# Mutating a nanobody against ribosomal protein uS17

The target was uS17, a protein of the small ribosomal subunit from Treponema denticola. The site lay mainly on its β-strands, where hydrophobic and charged side chains sit close together, and extended into nearby loops.

Target sequence: METTENTKKIGKREFVGIVTSDKMNKTIVVEVRTKKLHKLYKKYVSSSKKYKAHDEENTAHIGDTVRIVEHKPISKDKAWMLTEVIERAK

Starting nanobody (VHH): QVQLQESGGGLVQAGGSLRLSCAASGTISSFLYMGWYRQAPGKERELVAGINSRGSTKYADSVKSRFTISRDNAKNTVYLQMNSLKPEDTAVYYCAAVPYDNYGSFYWGQGTQVTVSS

Structure prediction before any mutation:
């Protein structure tokens, strides 16, 4: 079966952030910070937001840098999945 | 922003070798992480190899000992040396990068096709 549904190239958002909580079973809280160059000031301006992500094997821990991807809601509050631990905390 | 340009893909016989390169350009910054991912037809994109700013590497089990990731920080370039290639390695290979100050983004290149014939 060669024909597969085309993988959507757009529609799954992904973020990189730092784990701020690993207290819940199979669930992490990831803080995503973005810095955008402010055109007027020529300086970066920060903002942040926290997301709950599913971590099936409890792989990620507080301080880890992780990649999460948007997914169909696993629960009411959890519509993201951990896809990769980019870097472990020291 | 960040732009990633892959090169080095192509057609190769099983057992052969290829070296992929990915040059990062755009807004000047250092990178926390650069890596290679691949996607075969009908499959999910998967990690192949990654390297952080300190030189620490990680590899998918399916490519360990055959593939080597390296980076040239002066050129903001990451390489993937692929040896002992198998037909199962056939895929589009994507470069990815995360800027050091963690802008919350995971940047992707356009991809380069690698085809391994038996």
């Amino acid at each position: 079966m060669e024909t597969t549904e085309n993988t959507k190239k757009i529609g799954k958002r992904e973020f990189v952030g730092i784990v701020t909580s690993d207290k819940m079973n199979k669930t992490i809280v990831v803080e995503v910070r973005t810095k955008k160059l402010h055109k007027l000031y020529k300086k970066y301006v920060s903002s942040s937001k926290k997301y709950k992500a599913h971590d099936e094997e409890n792989t990620a821990h507080i301080g880890d840098t992780v990649r999460i991807v948007e997914h169909k809601p696993i629960s009411k509050d959890k519509a993201w999945m951990l896809t990769e631990v980019i870097e472990r905390a020291k | 922003q960040v732009q990633l340009q892959e090169s080095g893909g192509g057609l190769v016989q099983a057992g052969g070798s290829l070296r992929l390169s990915c040059a990062a350009s755009g807004t000047i910054s250092s990178f926390l992480y650069m890596g290679w991912y691949r996607q075969a037809p009908g499959k999910e994109r998967e990690l192949v190899a990654g390297i952080n700013s300190r030189g620490s590497t990680k590899y998918a089990d399916s490519v360990k000992s055959r593939f080597t990731i390296s980076r040239d920080n002066a050129k903001n370039t990451v390489y993937l040396q692929m040896n002992s290639l198998k037909p199962e390695d056939t895929a589009v290979y994507y470069c990815a990068a995360v800027p050091y100050d963690n802008y919350g983004s995971f940047y992707w290149g356009q991809g380069t096709q690698v085809t391994v014939s038996s």

All structures and binding changes here came from a computational model, not from experiment. Numbering runs sequentially along each chain, without an antibody scheme. Each candidate was made from, and compared with, the best design so far, called the parent sequence.

## 1. Y33W

Binder Y33, in CDR1, hydrogen-bonded to target E84 and rested against I86. Replacing it with tryptophan diminished predicted binding. The complex could not be modelled reliably, but the bulkier indole may have been unable to reproduce the hydroxyl's bond.

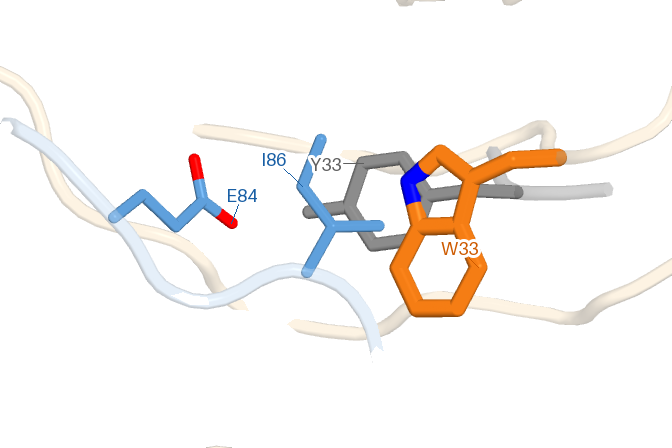
Y33W near target E84 and I86, with the old side chain gray, the new one orange and target residues blue. Each close-up shows one of several predicted models, with close polar atoms joined by dashes; the text counts only contacts that most of the models share.

## 2. V98E

V98, in CDR3, sat against target V16. With V98E in place, predicted binding was far weaker than for the parent sequence. No trustworthy pose emerged. Burying a carboxylate against a hydrocarbon side chain was probably too costly.

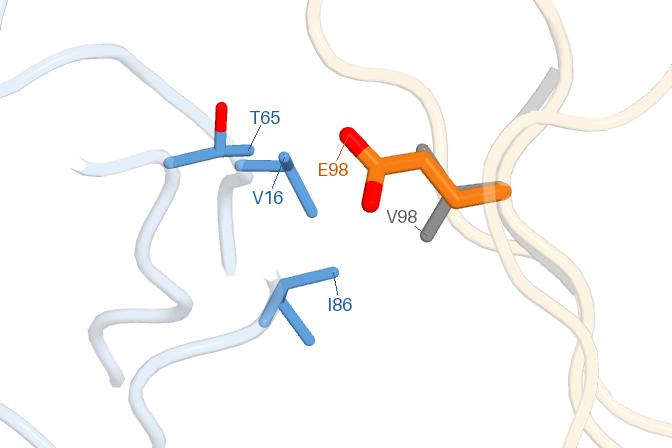
V98E, laid onto the earlier pose, with target V16, T65 and I86.

## 3. F106Y

The CDR3 ring of F106 lay against target V16, R67 and I86. F106Y yielded a looser predicted binder, with an uncertain placement. The added hydroxyl may have lacked room or a hydrogen-bond partner.

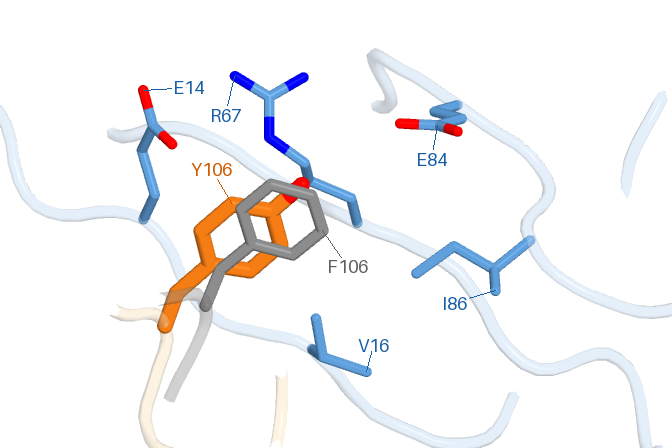
F106Y with target E14, V16, R67, E84 and I86.

## 4. T27V

T27, in CDR1, only grazed target Y44. In the T27V variant, predicted binding was about as strong as in the parent sequence. The similarly shaped valine made no lasting contact, suggesting a peripheral position, and the mutation was not kept.

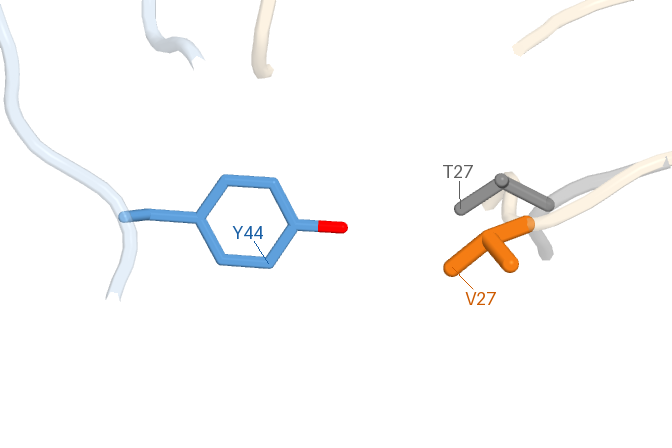
T27V beside target Y44.

## 5. R54N/K58I

This candidate changed two CDR2 residues. R54 had no stable target contact, while K58 formed a salt bridge with target E84 and a hydrogen bond to the V85 backbone. Predicted binding was greatly diminished, and the pose was unreliable. Isoleucine can make neither of lysine's interactions, a plausible cause, although neither mutation was tested alone.

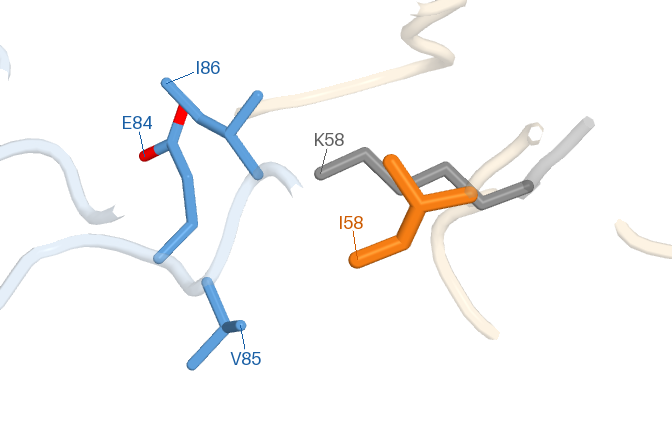
K58I with target E84, V85 and I86.

## 6. R54N/F106M

R54N, at a position without steady contacts, was now paired with a change to the ring touching target V16, R67 and I86. With R54N/F106M in place, predicted binding was weaker than for the parent sequence. No dependable pose was found. Flexible methionine may have been a poor substitute for a flat ring, but R54N could also have contributed.

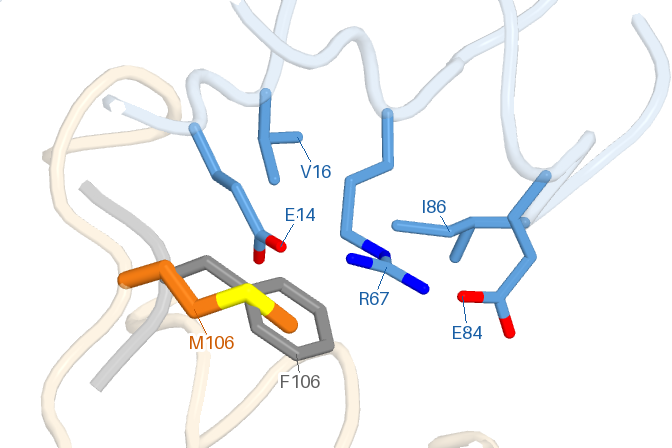
F106M with target E14, V16, R67, E84 and I86.

## 7. L32S

L32, in CDR1, brushed target T65 and E87. L32S yielded a tighter predicted binder and became the parent sequence. Serine made no persistent contact, while binder W108 gained one with target R67. Removing a greasy side chain from polar surroundings may have helped, though the contacts did not clearly explain the gain.

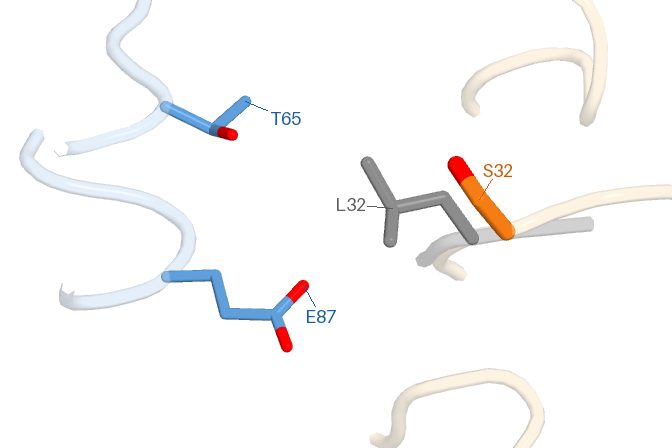
L32S with target T65 and E87.

## 8. R54L/S105T

R54 still lacked a stable partner, and S105, in CDR3, lightly touched target V16. In the R54L/S105T variant, predicted binding was weaker than in the parent sequence. Neither new residue engaged the target consistently, so the contacts offered little explanation.

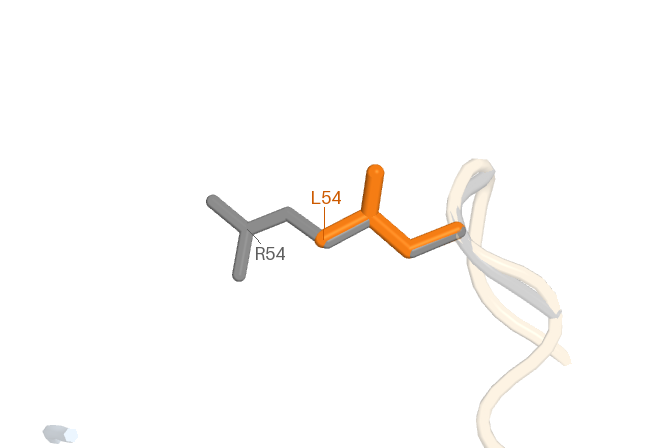
R54L, with the old binder laid onto the new pose and no target residue close enough to draw.

## 9. V98F/G104I

V98 contacted target V16, and G104, also in CDR3, made backbone-to-backbone hydrogen bonds with target V16 and R33. Together, the mutations diminished predicted binding.

F98 still touched V16, and I104 lay against target F15, V32 and T34. Position 104 lost its backbone bonds, while binder Y103 picked up one to V16. The new hydrophobic contacts perhaps failed to repay the altered backbone pairing, though F98 may have shared the blame.

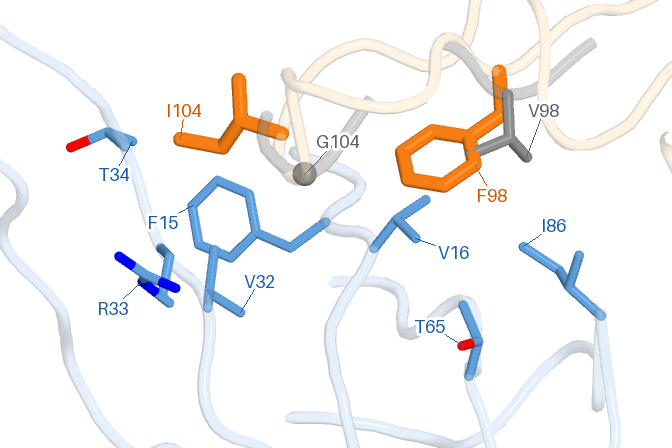
V98F/G104I with target F15, V16, V32, R33, T34, T65 and I86.

## 10. N52D

In the parent sequence, N52 of CDR2 hydrogen-bonded to target E87. With N52D in place, predicted binding was weaker. The pose shifted, and aspartate sat close to E87. Trading an amide donor for a negative charge probably turned attraction into repulsion.

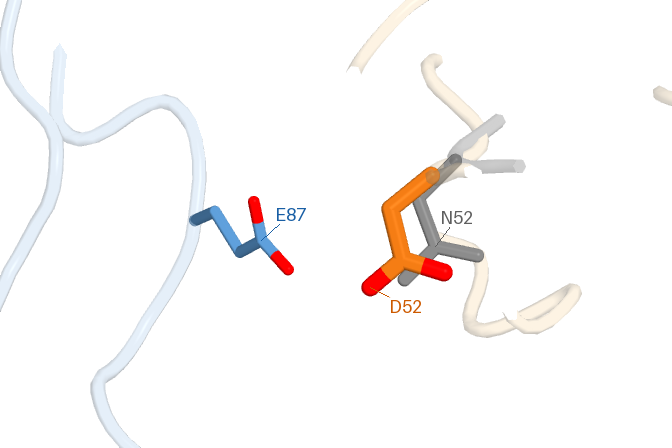
N52D beside target E87.

## 11. G104I/F106T

G104 paired with the backbone of target V16 and R33, while F106 covered V16, R67 and I86. G104I/F106T yielded a much looser predicted binder that could not be placed with confidence. Disturbing the backbone pairing while removing the ring likely undermined the CDR3 grip, but the effects could not be separated.

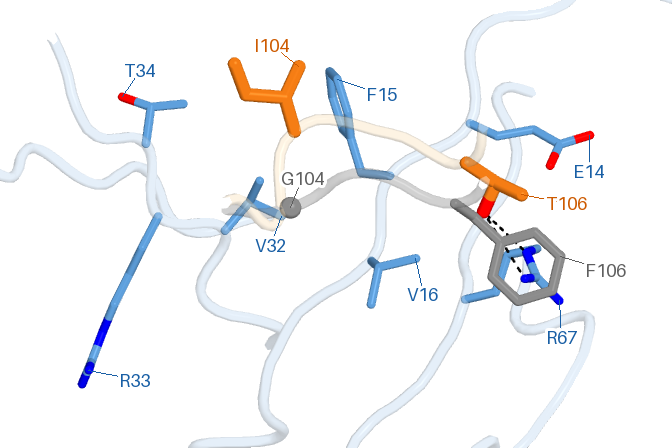
G104I/F106T with target E14, F15, V16, V32, R33, T34 and R67.

## 12. G104F

This candidate changed only the glycine bonded to target V16 and R33. In the G104F variant, predicted binding was weaker than in the parent sequence. The backbone bonds disappeared, and phenylalanine merely skimmed those residues. Glycine's small size and conformational freedom probably allowed the close approach.

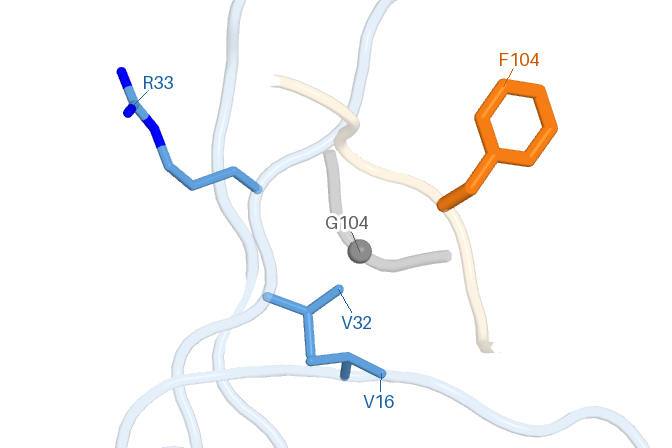
G104F with target V16, V32 and R33.

## 13. Y103P

Y103, in CDR3, leaned on target K35. Proline here enhanced predicted binding, and Y103P joined L32S in the parent sequence. The pose shifted, leaving P103 in light contact with target V16 and R33. Such sparse contacts did not explain the gain, but proline's restricted backbone may have held the loop in a favorable shape.

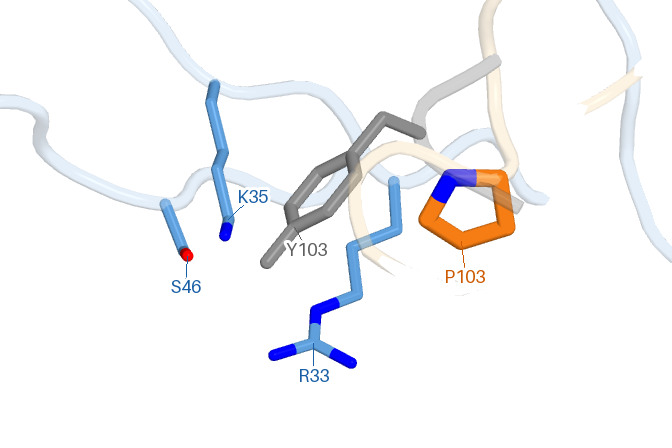
Y103P with target R33, K35 and S46.

## 14. F106Y

F106 still contacted target V16, R67 and I86 in the updated parent sequence. With F106Y in place, predicted binding was far weaker, again without a credible pose. The extra hydroxyl therefore seemed unwelcome in both backgrounds.

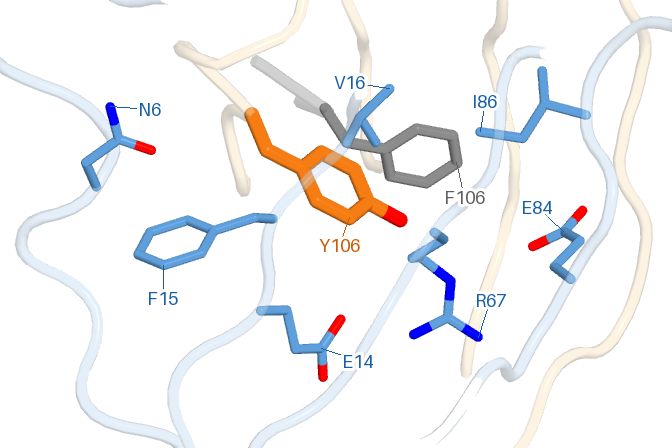
F106Y with target N6, E14, F15, V16, R67, E84 and I86.

## 15. G104R/S105R

G104 held the backbone of target V16 and R33, and S105 grazed V16. G104R/S105R yielded a far looser predicted binder. R104 touched V16 and kept that backbone bond but lost the one to R33, while R105 found no steady partner. That loss may have mattered, as may adding positive charge near a basic stretch of the target.

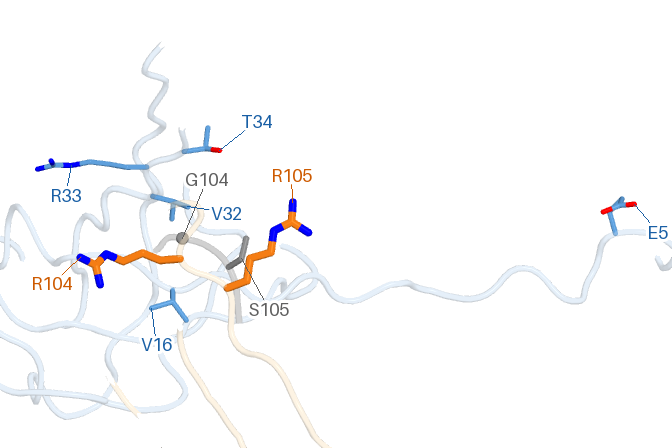
G104R/S105R with target E5, V16, V32, R33 and T34.

## 16. G104P

The glycine pairing with target V16 and R33 was next replaced by proline. In the G104P variant, predicted binding was far weaker than in the parent sequence, and the pose was unresolved. Proline lacks a backbone NH and restricts the chain's angles, either of which could have prevented the pairing.

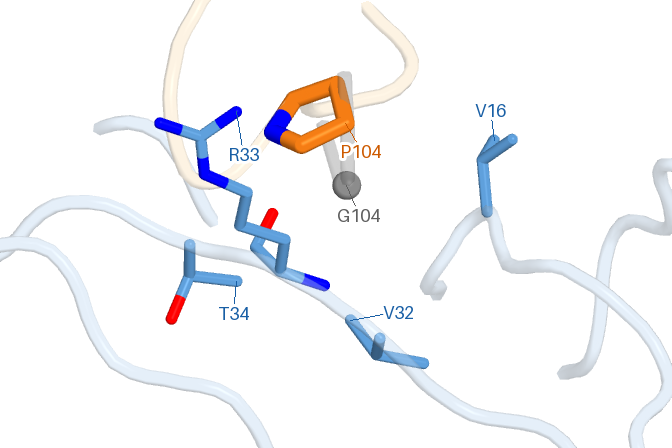
G104P, laid onto the earlier pose, with target V16, V32, R33 and T34.

## 17. V98I/S105Y

V98 rested on target V16, which S105 only just reached. This pair of mutations enhanced predicted binding, and both entered the parent sequence.

I98 contacted target I86 as well as V16, Y105 lay against F15 and T34, and binder Y107 gained contact with target N6. The larger side chains probably covered more nonpolar surface while leaving G104 in place. Neither was tested alone, so the credit belonged to the pair.

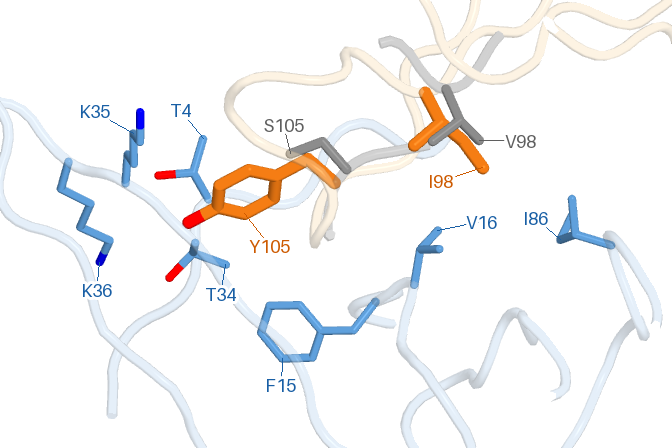
V98I/S105Y with target T4, F15, V16, T34, K35, K36 and I86.

## 18. G104H

G104 retained its backbone bonds to target V16 and R33. With G104H in place, predicted binding was weaker than for the parent sequence.

Histidine contacted target F15, V32 and T34 and kept the V16 bond, but not the R33 bond. Binder N102 lost its hold on target K35, and binder Y105 lost F15. The new side chain apparently made its contacts at its neighbors' expense.

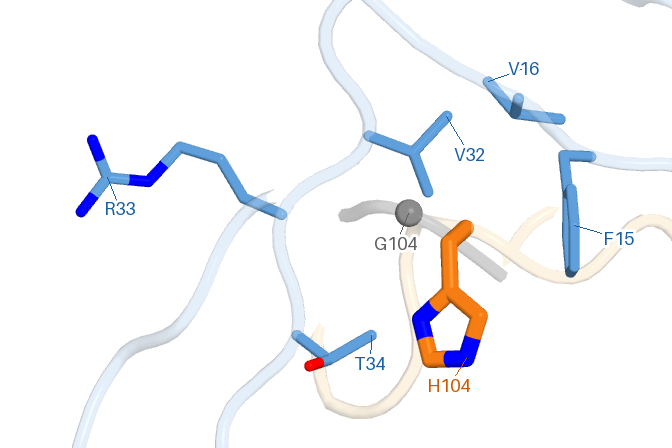
G104H with target F15, V16, V32, R33 and T34.

## The best design and what this target wants

Candidate 17 was the best overall, carrying L32S/V98I/Y103P/S105Y. It had a confidently modelled interface and far better predicted binding than the starting nanobody.

Final sequence: QVQLQESGGGLVQAGGSLRLSCAASGTISSFSYMGWYRQAPGKERELVAGINSRGSTKYADSVKSRFTISRDNAKNTVYLQMNSLKPEDTAVYYCAAIPYDNPGYFYWGQGTQVTVSS

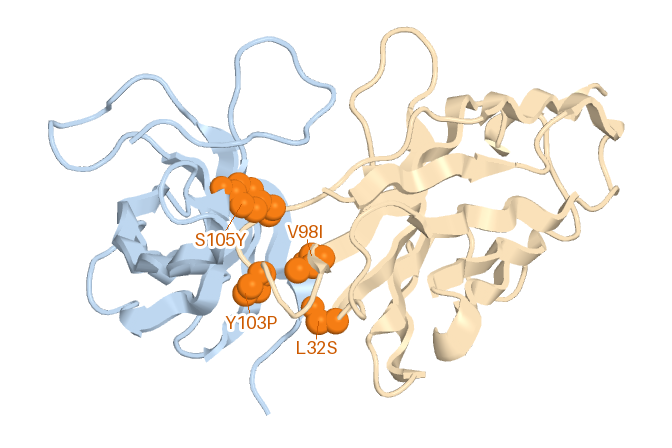
The final complex, with the target pale blue, the binder pale orange and side chains that differ from the start as orange spheres.

The predictions favored a CDR3 combining backbone pairing with hydrophobic coverage. Glycine at binder position 104 bonded to target V16 and R33, and every candidate replacing it fared worse. Around it, the preferred side chains were aliphatic I98 against target V16 and I86, aromatic Y105 against F15 and T34, and unhydroxylated F106 against V16 and R67. Proline at 103 and a small serine at 32 also helped, for less certain reasons.

The target's acidic residues were matched by donors and positive charge: binder Y37 and K58 at E84, N52 at E87, and W108 at E14. Binder Y33 covered target I86, and N102 held the K35 backbone. Of these, Y37, N102 and W108 were never varied.

The predictions argued against tryptophan at binder position 33, acids at 52 or 98, any tested side chain at 104, tyrosine at 106 and, less directly, losing K58.